A nanobody against an HPr family phosphocarrier protein

Our starting design is a nanobody modelled against an HPr family phosphocarrier protein from Entomospira. Every structure and binding effect here comes from computation, and none from measurement.

The target: MVHEKVTIIDPIGLHARPTSILVNEAKKYESKMTIRYGEKEASLVAMLKVLALAVAEGAEVEISAEGSDEEDALKGVIAVMKSNNLI

The starting nanobody: QVQLVESGGGLVQAGGSLRLSCAASGFTFGITEMGWYRQAPGKEREFVAAIDVGRGSTYYADSVKGRFTISRDNAKNTVYLQMNSLKPEDTAVYYCAVASPVPGDPDSEDVYWGQGTQVTVSS

This is the structural model for those sequences.
Amino acid sequence: MVHEKVTIIDPIGLHARPTSILVNEAKKYESKMTIRYGEKEASLVAMLKVLALAVAEGAEVEISAEGSDEEDALKGVIAVMKSNNLI
Amino acid sequence: QVQLVESGGGLVQAGGSLRLSCAASGFTFGITEMGWYRQAPGKEREFVAAIDVGRGSTYYADSVKGRFTISRDNAKNTVYLQMNSLKPEDTAVYYCAVASPVPGDPDSEDVYWGQGTQVTVSS
Repeated sequence: MVHEKVTIIDPIGLHARPTSILVNEAKKYESKMTIRYGEKEASLVAMLKVLALAVAEGAEVEISAEGSDEEDALKGVIAVMKSNNLI
Repeated sequence: QVQLVESGGGLVQAGGSLRLSCAASGFTFGITEMGWYRQAPGKEREFVAAIDVGRGSTYYADSVKGRFTISRDNAKNTVYLQMNSLKPEDTAVYYCAVASPVPGDPDSEDVYWGQGTQVTVSS
């Protein structure tokens, strides 16, 4: 398992469009990926549950990956988040 | 013209059951996920359940696990929420939610909302 904590800088947080970009990247990997926000957690392939976390600007979240491609999965998702100015 | 048509809400005694339906139409680029949220008076809208269209995986809020079951009829683009062992705290307006690809931007999706159906659980 690998993980990384990141802080959301999108002014509206993880609303529908940025959430879908994150989720669609996570779906490319075989590893099980999760996002954790405080006591709440969601699979990164469950867009509606991720959206329900209500992650706001300035929130710290933890992205985790576990599986055969876990390092590539974490790096890929983090890269997509950076390129779309989510972090 | 996308449409989400919800049905099945109503008044039920605590311990009872209801089955919600949401029929989706007009989604030219398909549907990737369908689900349900709810909103009680004075509270924020909260996630209830979702089903992934392609994989069939289901996801639930902790408060409804073991009591609610989400399912889908692929042929009709219809999602169902079977609600058993209902409690007064389940009283809320239940909203159908659908995730679908954005036209012209296949790497992103939007979420579409139904108008809601009232569920009232009396003690």

Numbering runs sequentially along each chain, with no antibody scheme. The binder's E33, Y37, F47, A50, A97 and V111 surround the target's L48, and E33 hydrogen-bonds to the backbone of M47 and L48. In CDR2, D52 forms a salt bridge with the target's K27, and Y59 rests on A46. CDR3 lies along the target's helical residues R17, S20 and N24. Each variant is built on, and compared with, the best design so far, the incumbent.

After E33Y, in CDR1, does the binder bind more or less avidly? Result: Less avidly, the prediction says. The glutamate lies against the target's A46, M47 and L48, and its carboxylate can accept hydrogen bonds from backbone amides there. Tyrosine is bulkier and probably cannot reproduce that geometry, though the variant yields no reliable pose to inspect.

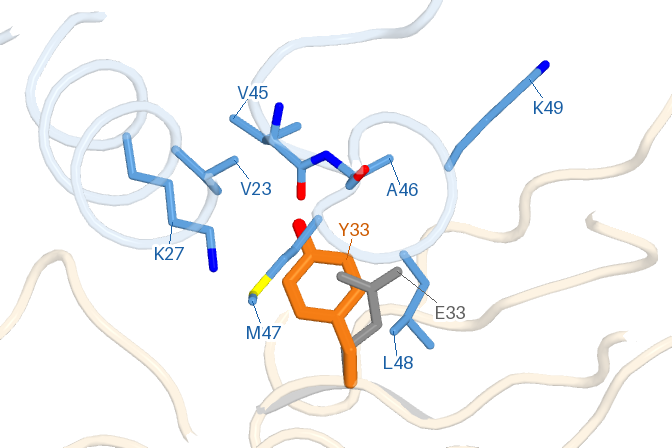
E33Y overlaid on the incumbent's pose near the target's A46, M47 and L48, with the old side chain gray, the new one orange and target residues blue. Throughout, dashed lines are the polar contacts of just the one model drawn; a bond that most other predictions lack is treated as absent in the text.

Should E33L be considered a gain-of-binding variant? Result: No, it is predicted to lose binding. Leucine might seem a natural neighbour for the target's M47 and L48, but its side chain cannot hydrogen-bond to their backbone. The docking becomes uncertain, suggesting that hydrophobic contact is no substitute here.

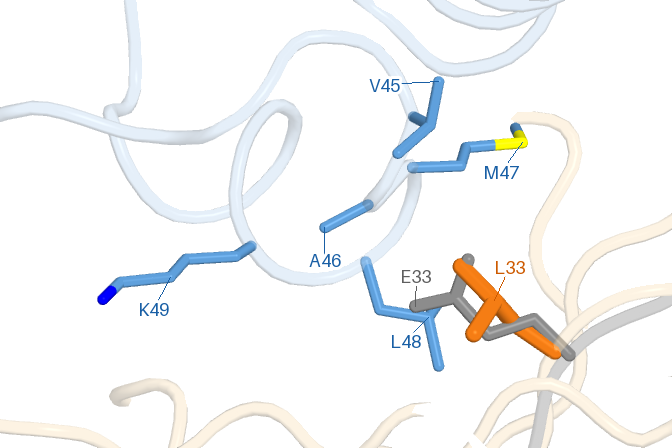
E33L overlaid on the incumbent's pose beside the target's M47 and L48.

Is D52N/A97Q affinity-enhancing, affinity-reducing or neutral? Result: Strongly affinity-reducing, as computed, with no dependable pose. Asparagine removes the charge that pairs with the target's K27, while glutamine puts a polar amide where a CDR3 alanine meets L48. Either could be responsible.

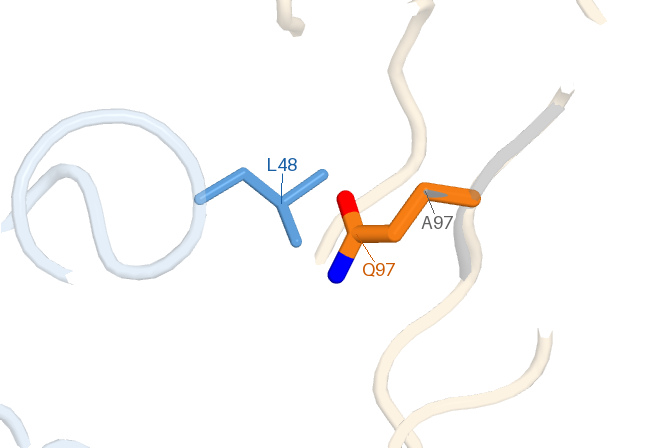
A97Q overlaid on the incumbent's pose next to the target's L48.

Might G35R, in CDR1, make this a weaker binder? Result: Yes, a far weaker one in the model. The glycine only grazes the target's L48, but having no side chain may be its contribution, leaving room for the leucine. Arginine would plausibly crowd that space, and no convincing complex emerges.

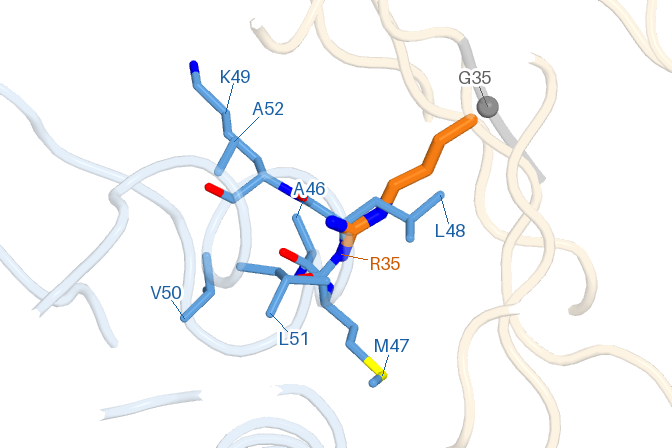
G35R overlaid on the incumbent's pose near the target's M47, L48 and K49.

Plainly, does E33K help or harm binding? Result: It is predicted to harm it greatly, leaving the pose unresolved. Lysine reverses the charge and cannot accept hydrogen bonds from the backbone of the target's M47 and L48. Tyrosine, leucine and lysine all lack the carboxylate, the likeliest common explanation.

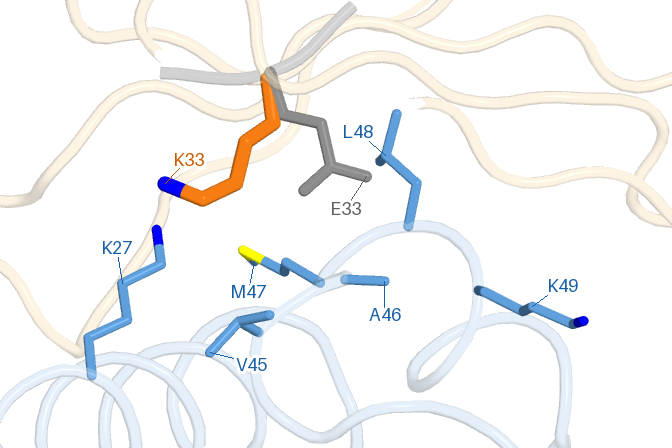
E33K overlaid on the incumbent's pose near the target's K27, M47 and L48.

With T32N/E109S, is binding more or less avid? Result: More avid, by prediction, and both mutations pass into the new incumbent. Position 32, in CDR1, makes no lasting target contact before or after. In CDR3, serine keeps the backbone hydrogen bond to the target's S20 and the contact with M47, but no longer packs against S20. The binder's A99 now meets M47, and Y37 gains a hydrogen bond to the backbone of the target's A52. A smaller, uncharged residue may let the loop settle closer, but neither mutation is tested alone.

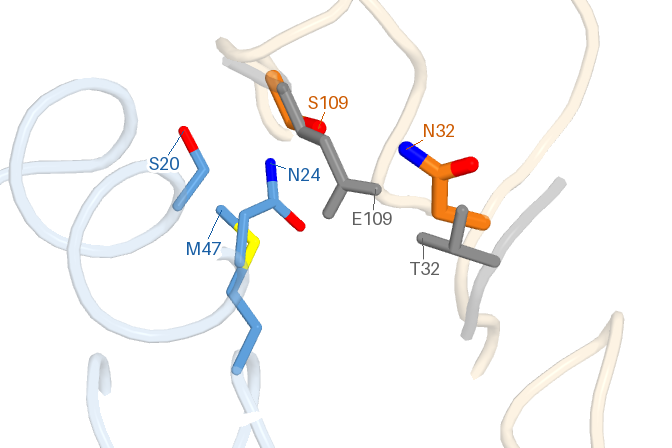
The T32N/E109S variant, with the target's S20, N24 and M47.

Does V102H, in CDR3, count as a gain-of-binding variant? Result: No, it loses modelled binding. Histidine lies against the target's R17 as valine does, and the binder's S108 gains a hydrogen bond to that arginine. However, D110 loses its salt bridge with R17, which appears to be a poor exchange.

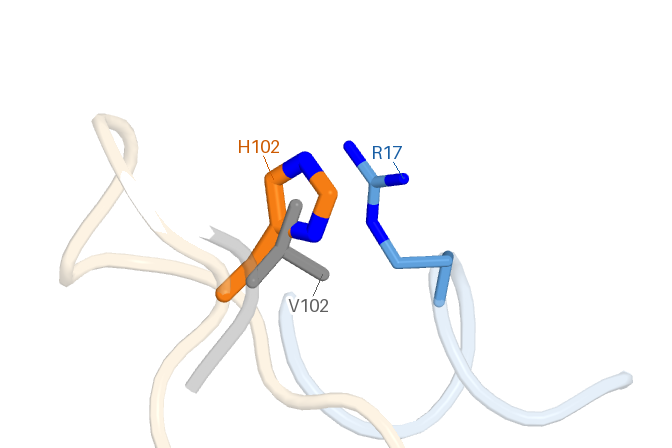
V102H beside the target's R17.

How would you classify the effect of M34Y on affinity? Result: Sharply affinity-reducing, by prediction. Either residue at this CDR1 position only brushes the target's L48. Yet the binder's A97 loses contact with L48, and Y37 loses its bond to A52. Position 34 usually points into a nanobody's core, so the larger ring may distort the binding face from behind.

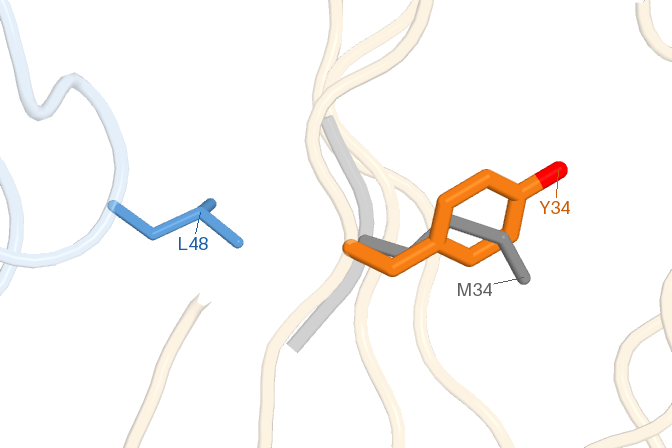
M34Y near the target's L48.

Would S108T/S109T, in CDR3, leave us with a weaker binder? Result: Yes, a weaker one is expected. Locally little changes: 108 still touches the target's R17, and 109 keeps its contacts with S20 and M47. Elsewhere, the binder's D52 parts from K27, A99 from M47, and Y37 loses its bond to A52. Threonine's branch close to the backbone may shift the loop, though we cannot say which mutation matters.

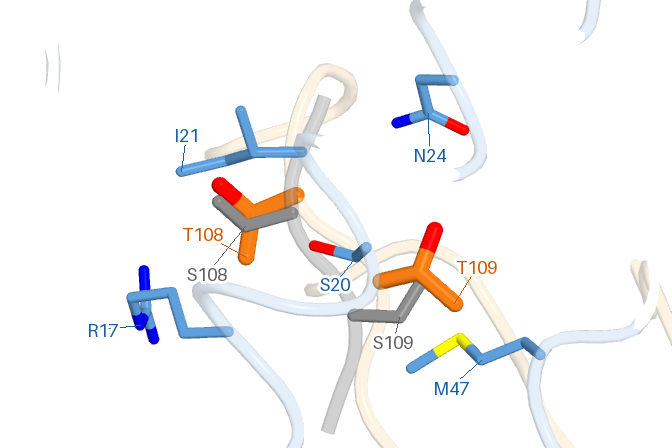
S108T/S109T among the target's R17, S20, I21 and M47.

Does R55E, in CDR2, help or harm? Result: Neither, really, in the computed comparison, so the incumbent stays. Arginine only skims the target's K27. Glutamate might be expected to pair with that lysine, but it forms no stable contact with the target.

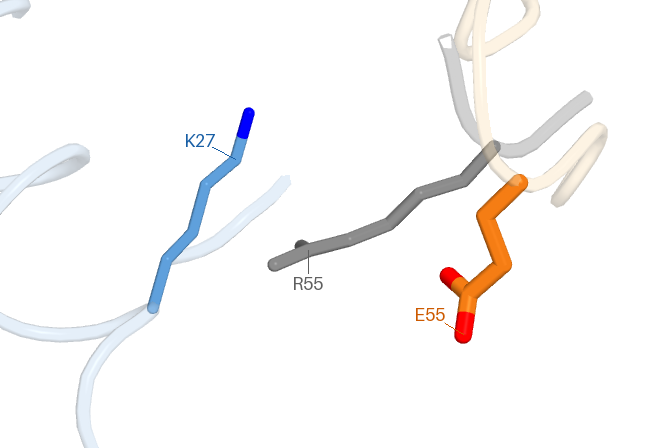
R55E near the target's K27.

Does S108L make the binder hold the target more or less avidly? Result: More avidly, the model suggests, and it is carried forward. The serine sits against the target's R17, whereas leucine reaches I21. Covering this hydrophobic helix residue with a hydrophobic side chain plausibly explains the gain.

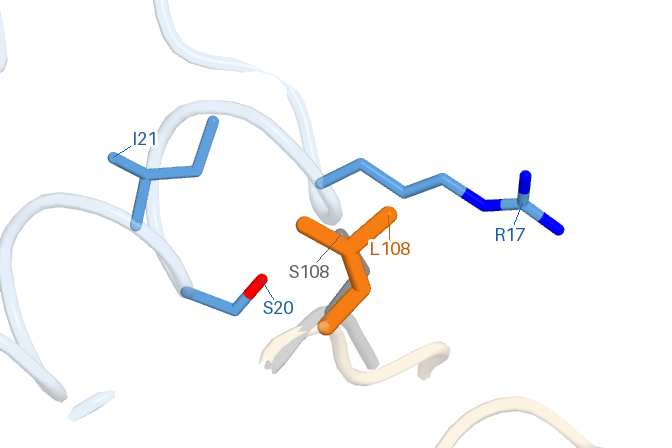
S108L with the target's R17, S20 and I21.

Should we call A97R a gain-of-binding variant? Result: Yes, it gains predicted binding and becomes the incumbent. Arginine keeps the alanine's contact with the target's L48, presumably through its long aliphatic stem. The binder's R55 now rests on K27, and V111 trades L48 for A16, while Y37 gives up its bond to A52. These shifts do not clearly explain the gain, but size alone is evidently no obstacle at 97.

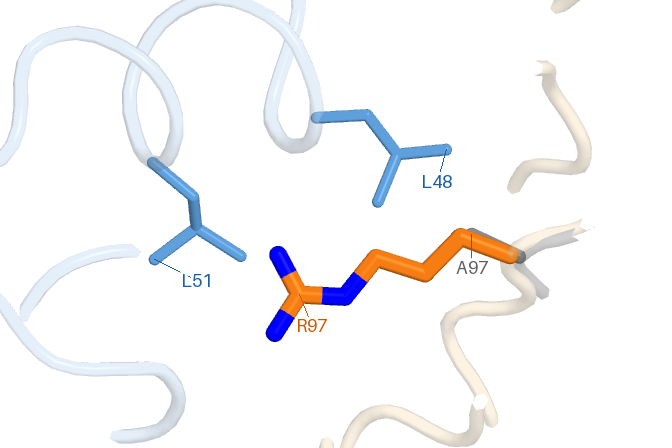
A97R beside the target's L48 and L51.

Does R97F/S109W enhance affinity, reduce it or leave it alone? Result: It greatly reduces computed affinity, and no trustworthy pose remains. Rigid rings replace a flexible arginine against the target's L48 and a small serine by S20 and M47. Crowding is plausible at either site, and we cannot separate the two.

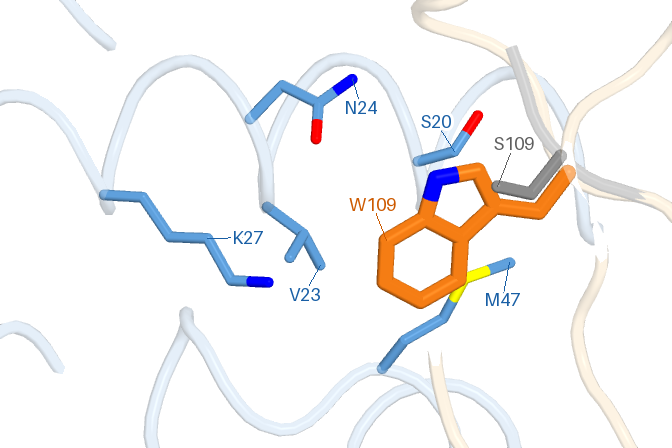
S109W overlaid on the incumbent's pose near the target's S20, V23, N24 and M47.

I wonder, does Y59K make a weaker binder? Result: Yes, much weaker by prediction, with no well-defined docking. In the incumbent, this CDR2 tyrosine spreads over the target's S43, V45 and A46. A slender, charged lysine is probably a poor cover for that largely nonpolar patch.

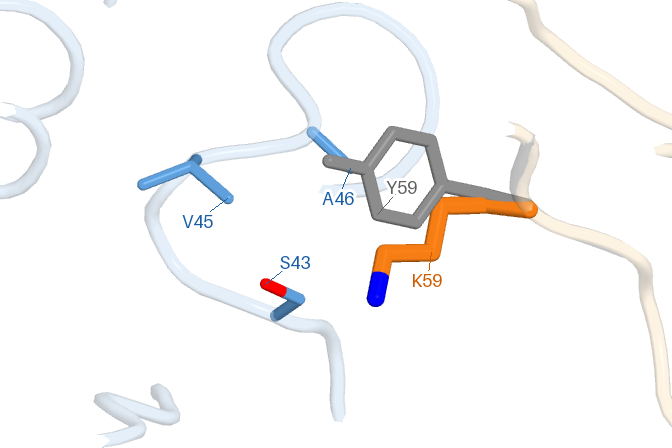
Y59K overlaid on the incumbent's pose by the target's S43, V45 and A46.

And does Y59F help or harm? Result: Neither; predicted binding is about the same, and tyrosine is retained. Phenylalanine covers the same target residues, S43, V45 and A46. Taken with the lysine variant, this suggests that the ring matters and the hydroxyl is dispensable.

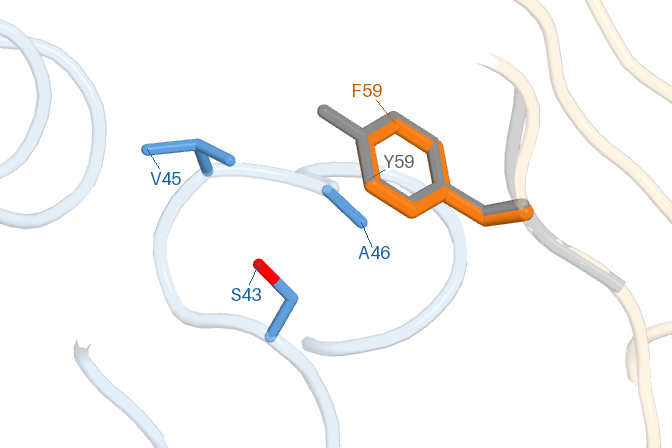
Y59F against the target's S43, V45 and A46.

After S109D, is the target bound more or less avidly? Result: Far less avidly, according to the prediction. The pose shifts, and aspartate loses serine's contacts with the target's S20 and M47, only brushing A16 and R17. The binder's V111 also leaves A16. Charge alone is an incomplete explanation, since the starting glutamate sits against S20 and M47. Aspartate holds its charge closer to the backbone, where it may be harder to keep solvated.

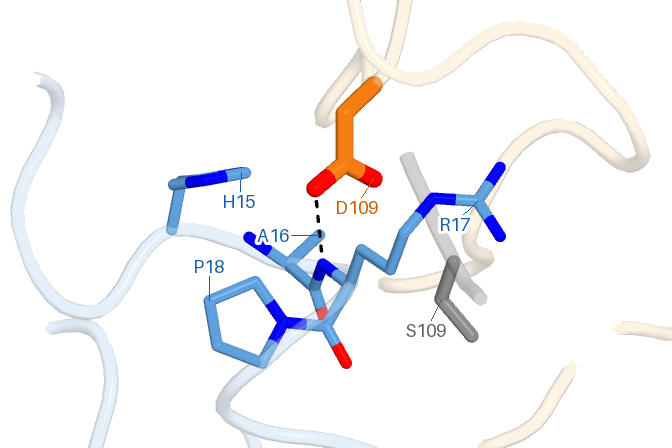
S109D, with the earlier binder overlaid on the new pose, near the target's H15, A16, R17 and P18.

The best design overall carries T32N/A97R/S108L/E109S. It is predicted to bind far better than the starting design, with a confidently modelled interface.

Its sequence: QVQLVESGGGLVQAGGSLRLSCAASGFTFGINEMGWYRQAPGKEREFVAAIDVGRGSTYYADSVKGRFTISRDNAKNTVYLQMNSLKPEDTAVYYCRVASPVPGDPDLSDVYWGQGTQVTVSS

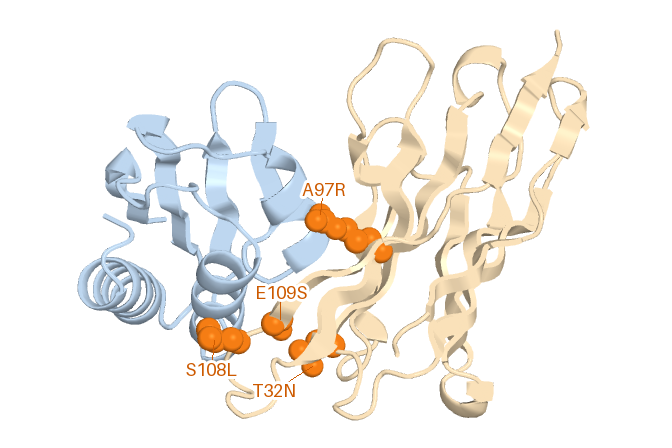
The final complex, with the target pale blue, the binder pale orange and the side chains that differ from the start as orange spheres.

What, then, does this target want from a binder? The predictions favor enclosing its L48 with the binder's Y37, F47, A50 and R97, while E33 hydrogen-bonds to the backbone of M47 and L48. They favor an aromatic ring at 59 over the target's S43, V45 and A46, leucine at 108 against I21 and R17, and a small, neutral serine at 109 beside S20 and M47. The best design also keeps the acidic D52 and D110 paired with the target's K27 and R17, and variants that lose either pairing fare worse, although other things change in them too.

The predictions argue against replacing the carboxylate at 33, adding bulk at 34 or 35, and placing lysine at 59, histidine at 102 or aspartate at 109. They also disfavor threonines together at 108 and 109, and large rings together at 97 and 109.